# A nanobody against a DUF1840 protein, edit by edit

Our starting design was a nanobody, a single antibody domain of 120 residues, set against the helices and an adjoining loop of a DUF1840 domain-containing protein from Burkholderiaceae. All the structures and changes in binding that follow came from computation, and none was measured.

Target sequence: MLVKFHSNATPDVVMLRDLAGYLLGIIGKRIGSRGVILHDEVGTAIDRLETVLKEDERIAYEHGAVYHPLSRTAEPSGMGLQSRALPFLDMLREARRKDADIIWSA

Starting nanobody: QVQLVESGGGLVQAGGSLRLSCAASGSISGIVWMGWYRQAPGKQRELVAAIFQGIYTSYGDFVKGRFTISRGNAKNTVYLQMNSLSVEDTAVYYCAALSLRSFTDAKAYWGQGTQVTVSS

Co-folded model of the target and the binder:
């Protein structure tokens, strides 16, 4: 149910499996039981993630949708998909700056 | 460019079932997710179901286990199996896809919609 991301660059990031699967899919990874985002993949991962998340949020806003494909549980907190993905995006940014890998386990 | 074509809509009695299909064509290799939205008269468009990476699914809360999204053998087709339909499910159902066309370019595509009408 929960997926944990770890990097020497930042504190751990934990999220629900559905969100992790979506975010990892955007950057070309399959969630599996564990995996790695290599330090030299991080820049491209950031570009892909920022691009897709911005368009996802535009769709949710323009159509007034209460539920986005990955935000069915966001209703209680009012958090959108982009806000829920922000800790992961920040982890990627710090990993890029510090030339660090990111690993995850489910 | 991605083109989406829906089919399978129509008139059905309450308690009945329908299966919607959406076929994608064009530059489909960059599709991140495909899914279905619906819009009833006077209401905002809302998510029905989505599938990403061909395996992970998400559903609107109103679905309550009645609908199932699936991917066809041809990787460019998704289906929505709708069971236990009620009058409240009457709407135009739109296929949607989000495509990542390059590292910095993503775009949503929409079908023209297919009408589903549930009679009592």
């Amino acid at each position: 149910m929960l997926v944990k991301f770890h990097s020497n660059a930042t504190p751990d990031v934990v999220m629900l499996r559905d969100l992790a699967g979506y975010l990892l899919g955007i950057i070309g990874k399959r969630i599996g039981s564990r995996g790695v985002i290599l330090h030299d993949e991080v820049g491209t991962a950031i570009d892909r993630l920022e691009t897709v998340l911005k368009e996802d949020e535009r769709i949710a806003y323009e159509h007034g949708a209460v539920y986005h494909p990955l935000s069915r549980t966001a209703e209680p907190s009012g958090m959108g998909l982009q806000s829920r993905a922000l800790p992961f995006l920040d982890m990627l940014r710090e990993a890029r700056r510090k030339d660090a890998d990111i690993i995850w386990s489910a | 460019q991605v083109q989406l074509v829906e089919s399978g809509g129509g008139l059905v009695q309450a308690g009945g079932s329908l299966r919607l299909s959406c076929a994608a064509s064009g530059s489909i290799s960059g599709i991140v997710w495909m899914g279905w939205y619906r819009q009833a008269p006077g209401k905002q468009r809302e998510l029905v179901a989505a599938i990403f990476q061909g395996i992970y699914t998400s559903y609107g809360d109103f679905v309550k286990g009645r609908f199932t999204i699936s991917r066809g053998n041809a990787k460019n087709t998704v289906y929505l199996q709708m069971n236990s339909l009620s009058v409240e499910d009457t709407a135009v159902y739109y296929c949607a896809a989000l495509s990542l066309r390059s590292f910095t370019d993503a775009k949503a595509y929409w079908g023209q919609g297919t009408q589903v009408t549930v009679s009592s």

Numbering ran sequentially along each chain, without an antibody scheme. All three of the binder's variable loops reached the target. From CDR1, Val32 and Trp33 met target Tyr22, with the tryptophan also hydrogen bonding to target Asp56. CDR2 extended from target Gly21 and Gly25 to the target loop at Pro69 and Leu70. CDR3 lay along the target's helical surface from Thr44 to Ile59, and the nanobody's framework added contacts around target His63 and Tyr67.

Each round edited the binder and compared the result with the reference, meaning the best design up to that point.

## CDR2 and the target loop

We began with Ser58 to Trp. The serine had rested against target Pro69 and hydrogen bonded to its backbone. Predicted affinity fell steeply, and the starting design remained the reference. The variant had no reliable pose, probably because a bulky indole could not fit where a small hydroxyl had approached the target's main chain.

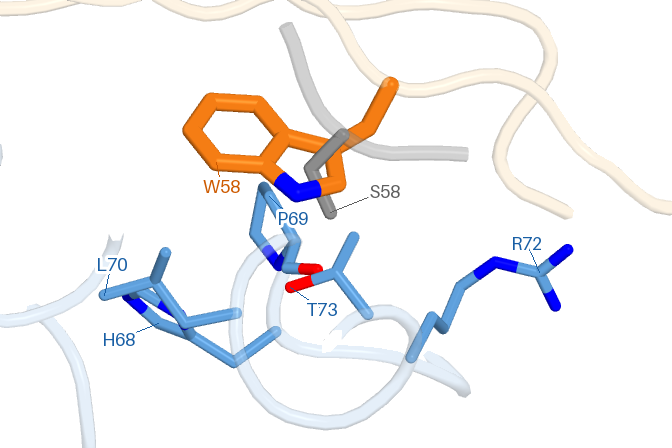
Binder Ser58 to Trp, with the old side chain in gray, the new one in orange, and target residues including His68, Pro69 and Leu70 in blue. Here and below, any dashes link polar atoms that lie close in one sampled model; the text follows the consensus of the predictions, so the two can differ.

Next came Ile55 to Leu, at a CDR2 position with no consistent target contact. This ranked far worse, and the complex could not be modelled with confidence. The contacts offered no explanation, although the isoleucine may have helped shape its own loop.

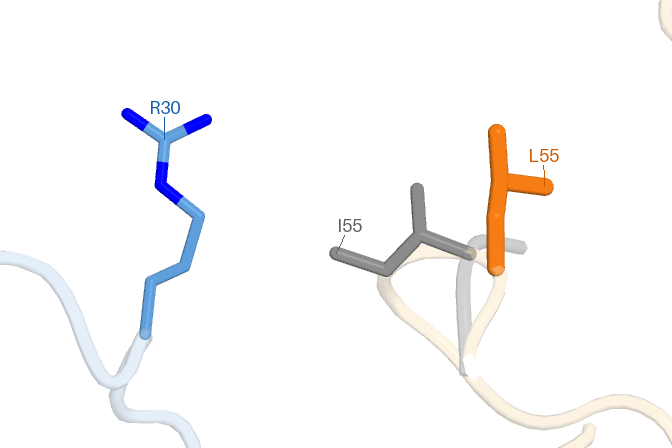
Binder Ile55 to Leu, shown with target Arg30.

Phe52 to Ile replaced a CDR2 ring that lay against target Tyr22 and Leu70. Computed binding went down sharply, and no dependable pose emerged. Isoleucine is also hydrophobic, so the trouble may have been its shape, which branches right beside the backbone.

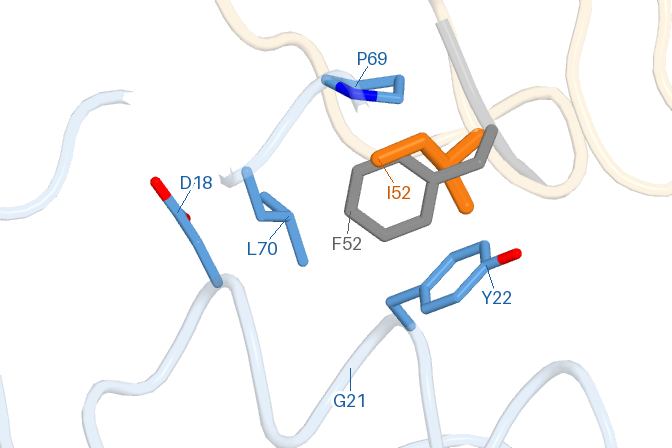
Binder Phe52 to Ile, near target Tyr22, Pro69 and Leu70.

## CDR3 and CDR1 along the helical face

In CDR3, Phe103 to Pro changed a residue that touched target Thr44 and Arg48 and made a backbone hydrogen bond to target Thr51. Predicted affinity rose, and this variant became the reference. Proline kept those contacts and added a hydrogen bond between its backbone and that of target Arg48. Binder Thr104 now met target Asp47 and binder Val32 met target Val52, while binder Trp110 left target Ile59. Proline restricts the backbone, and it plausibly held the loop in a shape suited to the helix.

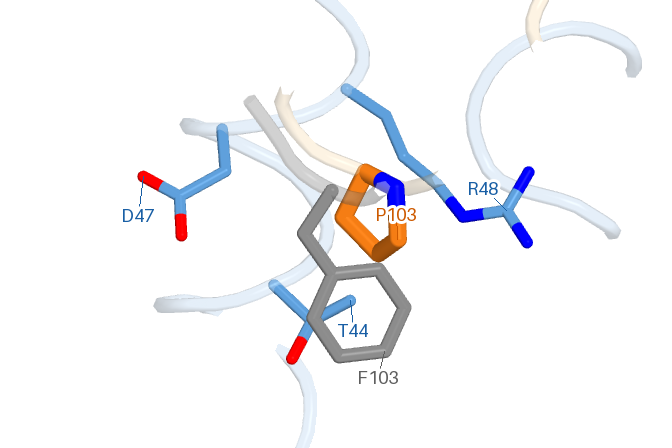
Binder Phe103 to Pro, with target Thr44, Asp47 and Arg48.

With Pro103 carried forward, Ala108 to Gln lengthened a CDR3 side chain that sat against target Ile59. The variant ranked worse. Glutamine preserved that contact, and binder Tyr37 reached target Tyr67, but binder Trp33 lost target Asp56 and Ile59, and binder Val32 lost target Val52. The extra length seemed to disturb the seating of CDR1.

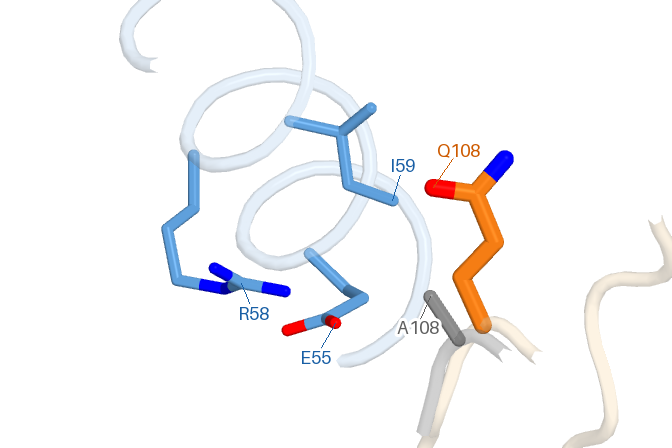
Binder Ala108 to Gln, beside target Glu55, Arg58 and Ile59.

Trp33 to Arg altered CDR1 directly. In the reference, the tryptophan hydrogen bonded to target Asp56 and leaned on target Ile59 and Pro69. The edit was predicted to destabilize the complex severely, and it left no trustworthy pose. Arginine can pair with aspartate in principle, but a flexible, charged chain was probably a poor substitute for the broad, rigid ring.

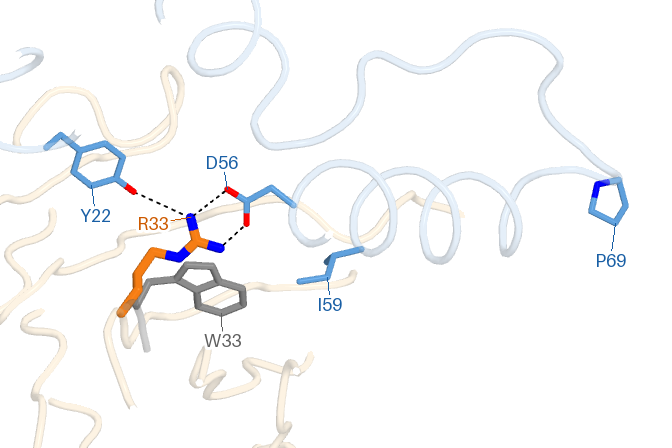
Binder Trp33 to Arg, among target Tyr22, Asp56, Ile59 and Pro69.

Lys107 to Gly removed a CDR3 side chain from a position that only grazed target Glu55. Computed binding was essentially unchanged, so the reference kept its lysine. Glycine made similarly faint contact, while binder Leu98 gained target Val52 and binder Ala106 lost target Thr51. The lysine apparently contributed little, despite the opposite charge nearby.

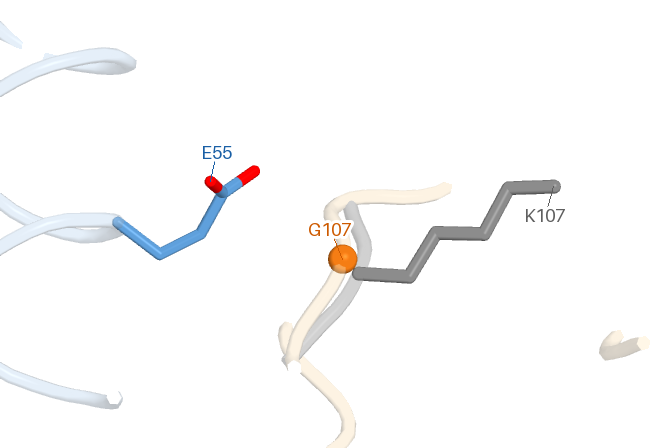
Binder Lys107 to Gly, with target Glu55.

## Around target Tyr22 and Glu55

Phe52 to Glu put an acid in place of the CDR2 ring that contacted target Tyr22 and Leu70. Predicted affinity decreased greatly, and the binder could not be placed reliably. Burying a carboxylate among largely nonpolar neighbours would strip away its water with little in return, which was the likely cost here.

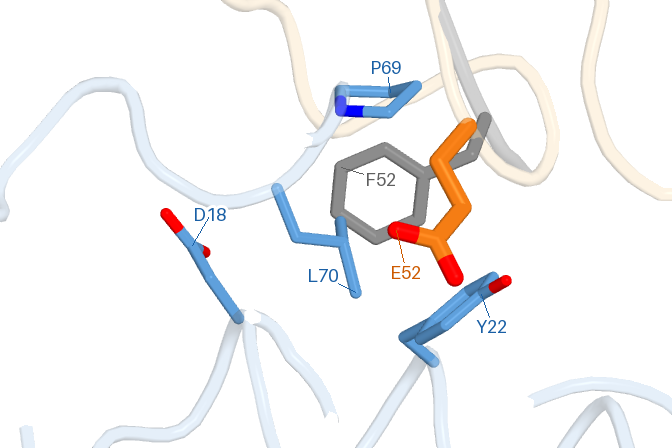
Binder Phe52 to Glu, laid onto the earlier design's pose, with target Asp18, Tyr22, Pro69 and Leu70.

Back in CDR3, Ala108 to His placed a ring where alanine had touched target Ile59. Computed binding went down. Histidine kept that contact and hydrogen bonded to target Glu55 through both backbone and side chain. Yet, as with glutamine, binder Trp33 lost target Asp56 and Ile59, and binder Val32 lost target Val52. The new local bonds apparently could not pay for the disruption of CDR1.

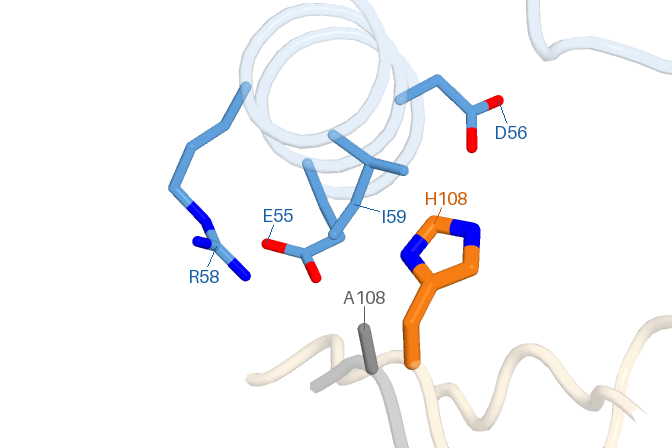
Binder Ala108 to His, near target Glu55, Asp56, Arg58 and Ile59.

Trp33 to Lys revisited the CDR1 ring that bonded to target Asp56 and contacted target Ile59 and Pro69. It ranked worse than the reference. Lysine formed a salt bridge with that aspartate, but the ring's packing disappeared and the pose moved. Binder Val32, Phe52 and Tyr56 came away from target Val52, Leu70 and Gly21, respectively. Together with the arginine variant, this suggested that a matching charge could not replace tryptophan's shape.

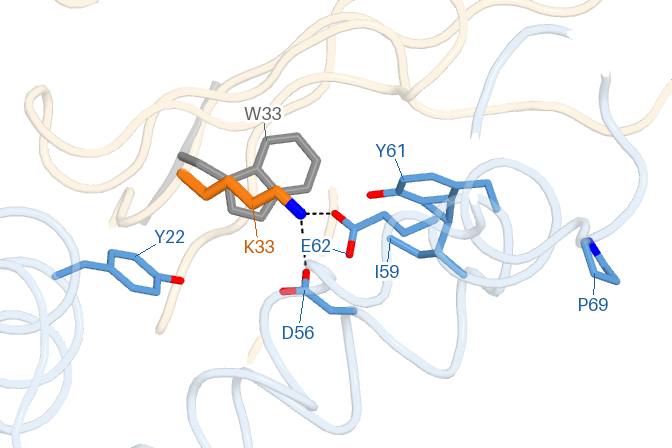
Binder Trp33 to Lys, with target residues including Tyr22, Asp56, Ile59 and Pro69.

Tyr56 to Trp enlarged a CDR2 aromatic that lay over target Asp18 and Gly21. Predicted affinity held about level, and tyrosine stayed in the reference. Tryptophan covered the same residues, while binder Trp110 regained target Ile59 and binder Val32 lost target Val52. Glycine leaves an open patch on a helix, and either flat ring seemed able to cover it.

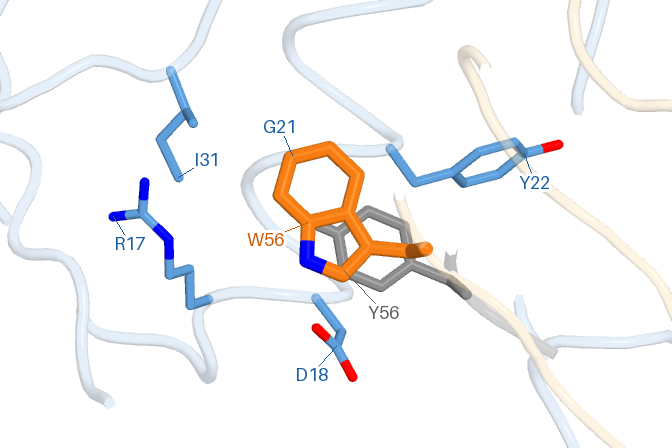
Binder Tyr56 to Trp, near target Asp18, Gly21 and Tyr22.

The following round made the edit Leu98 to His, in CDR3, where leucine had pressed against target Glu55. The variant ranked far worse, with no convincing pose to inspect. A rigid, polar ring may have been unable to fill the space that a nonpolar side chain had occupied, even beside an acidic residue.

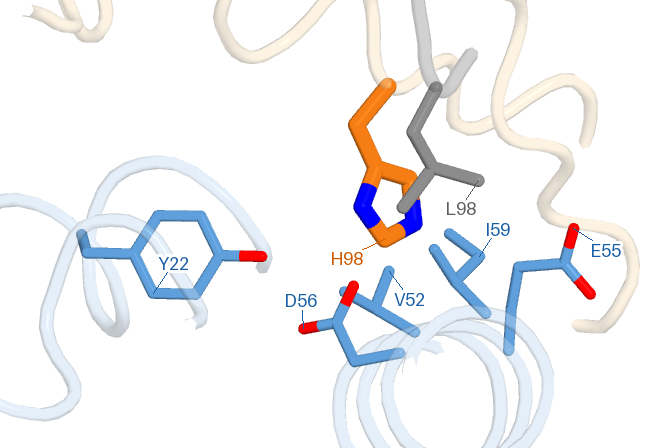
Binder Leu98 to His, with target Tyr22, Val52, Glu55, Asp56 and Ile59.

Phe52 to Leu again replaced the CDR2 ring resting on target Tyr22 and Leu70. This edit was predicted to stabilize the complex, and it joined Pro103 in the reference. Leucine kept only the tyrosine contact. Binder Trp33 gained target Val66, and framework Tyr37 settled against target His63 and hydrogen bonded to the backbone of target Gly64. Meanwhile, binder Ser58 released target Pro69, and binder Val32 lost target Val52. Leucine is nonpolar, unlike glutamate, and branches farther out than isoleucine, so it may have preserved the packing while letting the target loop settle differently.

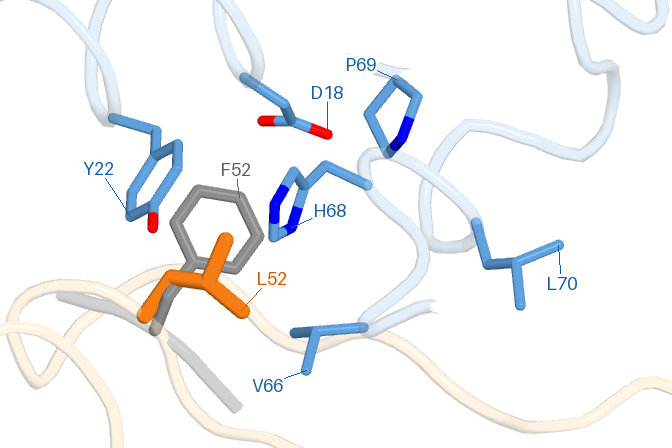
Binder Phe52 to Leu, with target residues including Tyr22, Val66 and Leu70.

## The far end of CDR3

On this new background, Ala108 to Gln came up again, with the alanine still touching target Ile59. Predicted affinity decreased. Glutamine held that contact, but binder Trp33 traded target Val66 for Pro69, and binder Tyr37 traded target His63 and Gly64 for Tyr67. Every larger residue tried at position 108 had thus rearranged contacts elsewhere, which suggested there was little spare room.

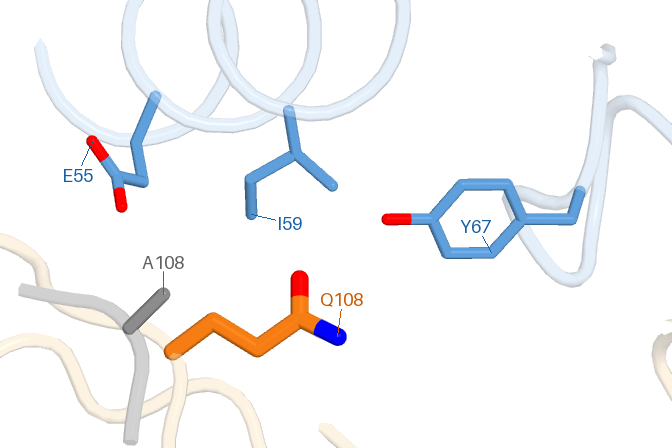
Binder Ala108 to Gln, with target Glu55, Ile59 and Tyr67.

Asp105 to Tyr changed a CDR3 residue that only brushed target Thr51. Computed binding went down. Tyrosine made no firmer contact, and although binder Val32 regained target Val52, binder Gln53, Pro103 and Ala106 lost their packing against target Tyr22, Arg48 and Thr51, respectively. The aspartate may have mattered through its effect on loop shape.

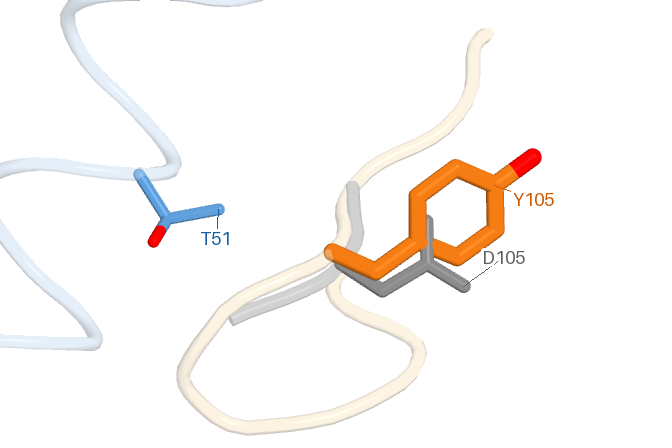
Binder Asp105 to Tyr, beside target Thr51.

## The rim at CDR1 and CDR2

Tyr56 to Lys exchanged the CDR2 ring over target Asp18 and Gly21 for a positively charged chain. Predicted affinity fell. Lysine found no lasting partner, even with that aspartate available, and the binder shifted. Some contacts appeared elsewhere, but binder Trp33 lost target Val66, and binder Tyr37 lost target His63 and Gly64. Since tryptophan had been tolerated, a flat surface seemed to matter more here than charge.

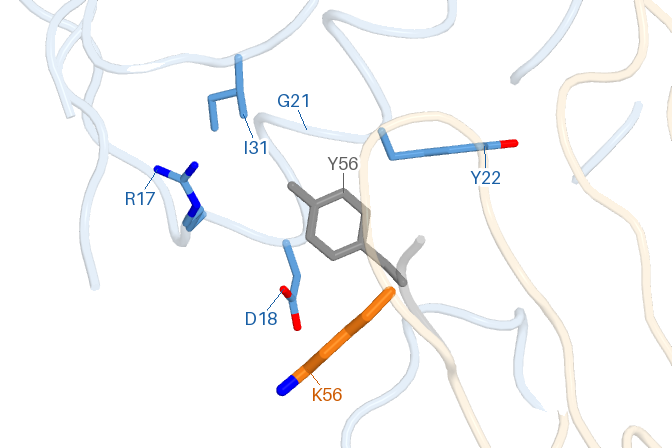
Binder Tyr56 to Lys, near target Asp18, Gly21 and Tyr22.

Gly30 to Asn added a side chain at a CDR1 position that had no regular contact with the target. Computed binding went up, and Asn30 entered the reference. The asparagine itself only skimmed target Arg48. However, binder Val32 gained target Tyr22 and Val52, and binder Leu52 gained target Val66, while binder Trp33, Ala106 and Ala108 gave up target Tyr22, Thr51 and Ile59, respectively. The benefit was probably indirect, perhaps because replacing a flexible glycine steadied CDR1.

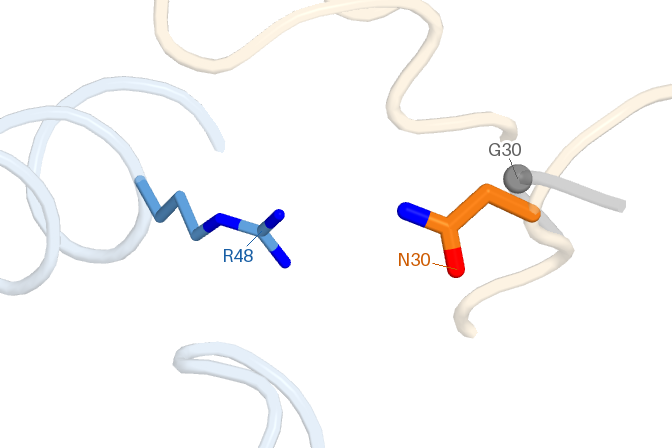
Binder Gly30 to Asn, with target Arg48.

Gln53 to Gly removed a CDR2 side chain that lay against target Tyr22 and Gly25. The variant ranked worse and was set aside. Glycine made no persistent contact, binder Leu52 lost target Tyr67, and binder Ser58 lost its hydrogen bond to the backbone of target Val66. Missing packing and a looser CDR2 could both have contributed.

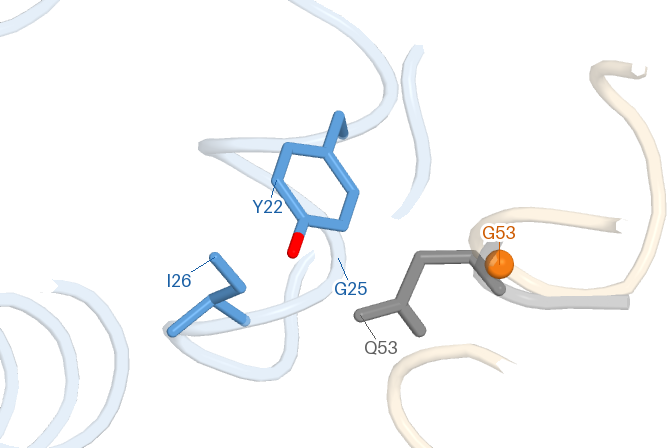
Binder Gln53 to Gly, with target Tyr22, Gly25 and Ile26.

## The interface as a whole

The best design overall combined Phe103 to Pro, Phe52 to Leu and Gly30 to Asn. It ranked far better than the start, and its interface was predicted with confidence.

Final nanobody: QVQLVESGGGLVQAGGSLRLSCAASGSISNIVWMGWYRQAPGKQRELVAAILQGIYTSYGDFVKGRFTISRGNAKNTVYLQMNSLSVEDTAVYYCAALSLRSPTDAKAYWGQGTQVTVSS

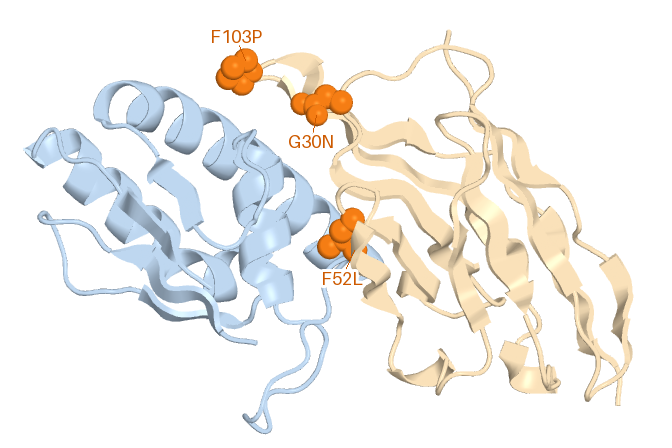
The whole final complex, with the target in pale blue, the binder in pale orange, and the side chains that differ from the start as orange spheres.

So what did this target want from a binder? In CDR1, the predictions favored tryptophan at position 33, combining a hydrogen bond to target Asp56 with packing against target Ile59 and Val66. Next to it, binder Val32 bridged target Tyr22 and Val52, and asparagine was preferred to glycine at position 30.

In CDR2, they favored leucine at 52 against target Tyr22, Val66 and Tyr67, glutamine at 53, isoleucine at 55, an aromatic ring at 56 over target Gly21, and a small serine at 58 to bond with the target loop's backbone. Framework Tyr37 engaged the start of that loop. In CDR3, they favored proline at 103 against target Thr44 and Arg48, nonpolar leucine at 98 and small alanine at 108. Binder Leu100 also lined the helix, though it was never varied.

The predictions argued against charged replacements at binder positions 33, 52 and 56, isoleucine at 52, glycine at 53, histidine at 98, and added bulk at 58, 105 and 108. They also called for care at positions with little direct contact, and tended to favor side chains that left the rest of the interface well seated over those that merely gained a local bond.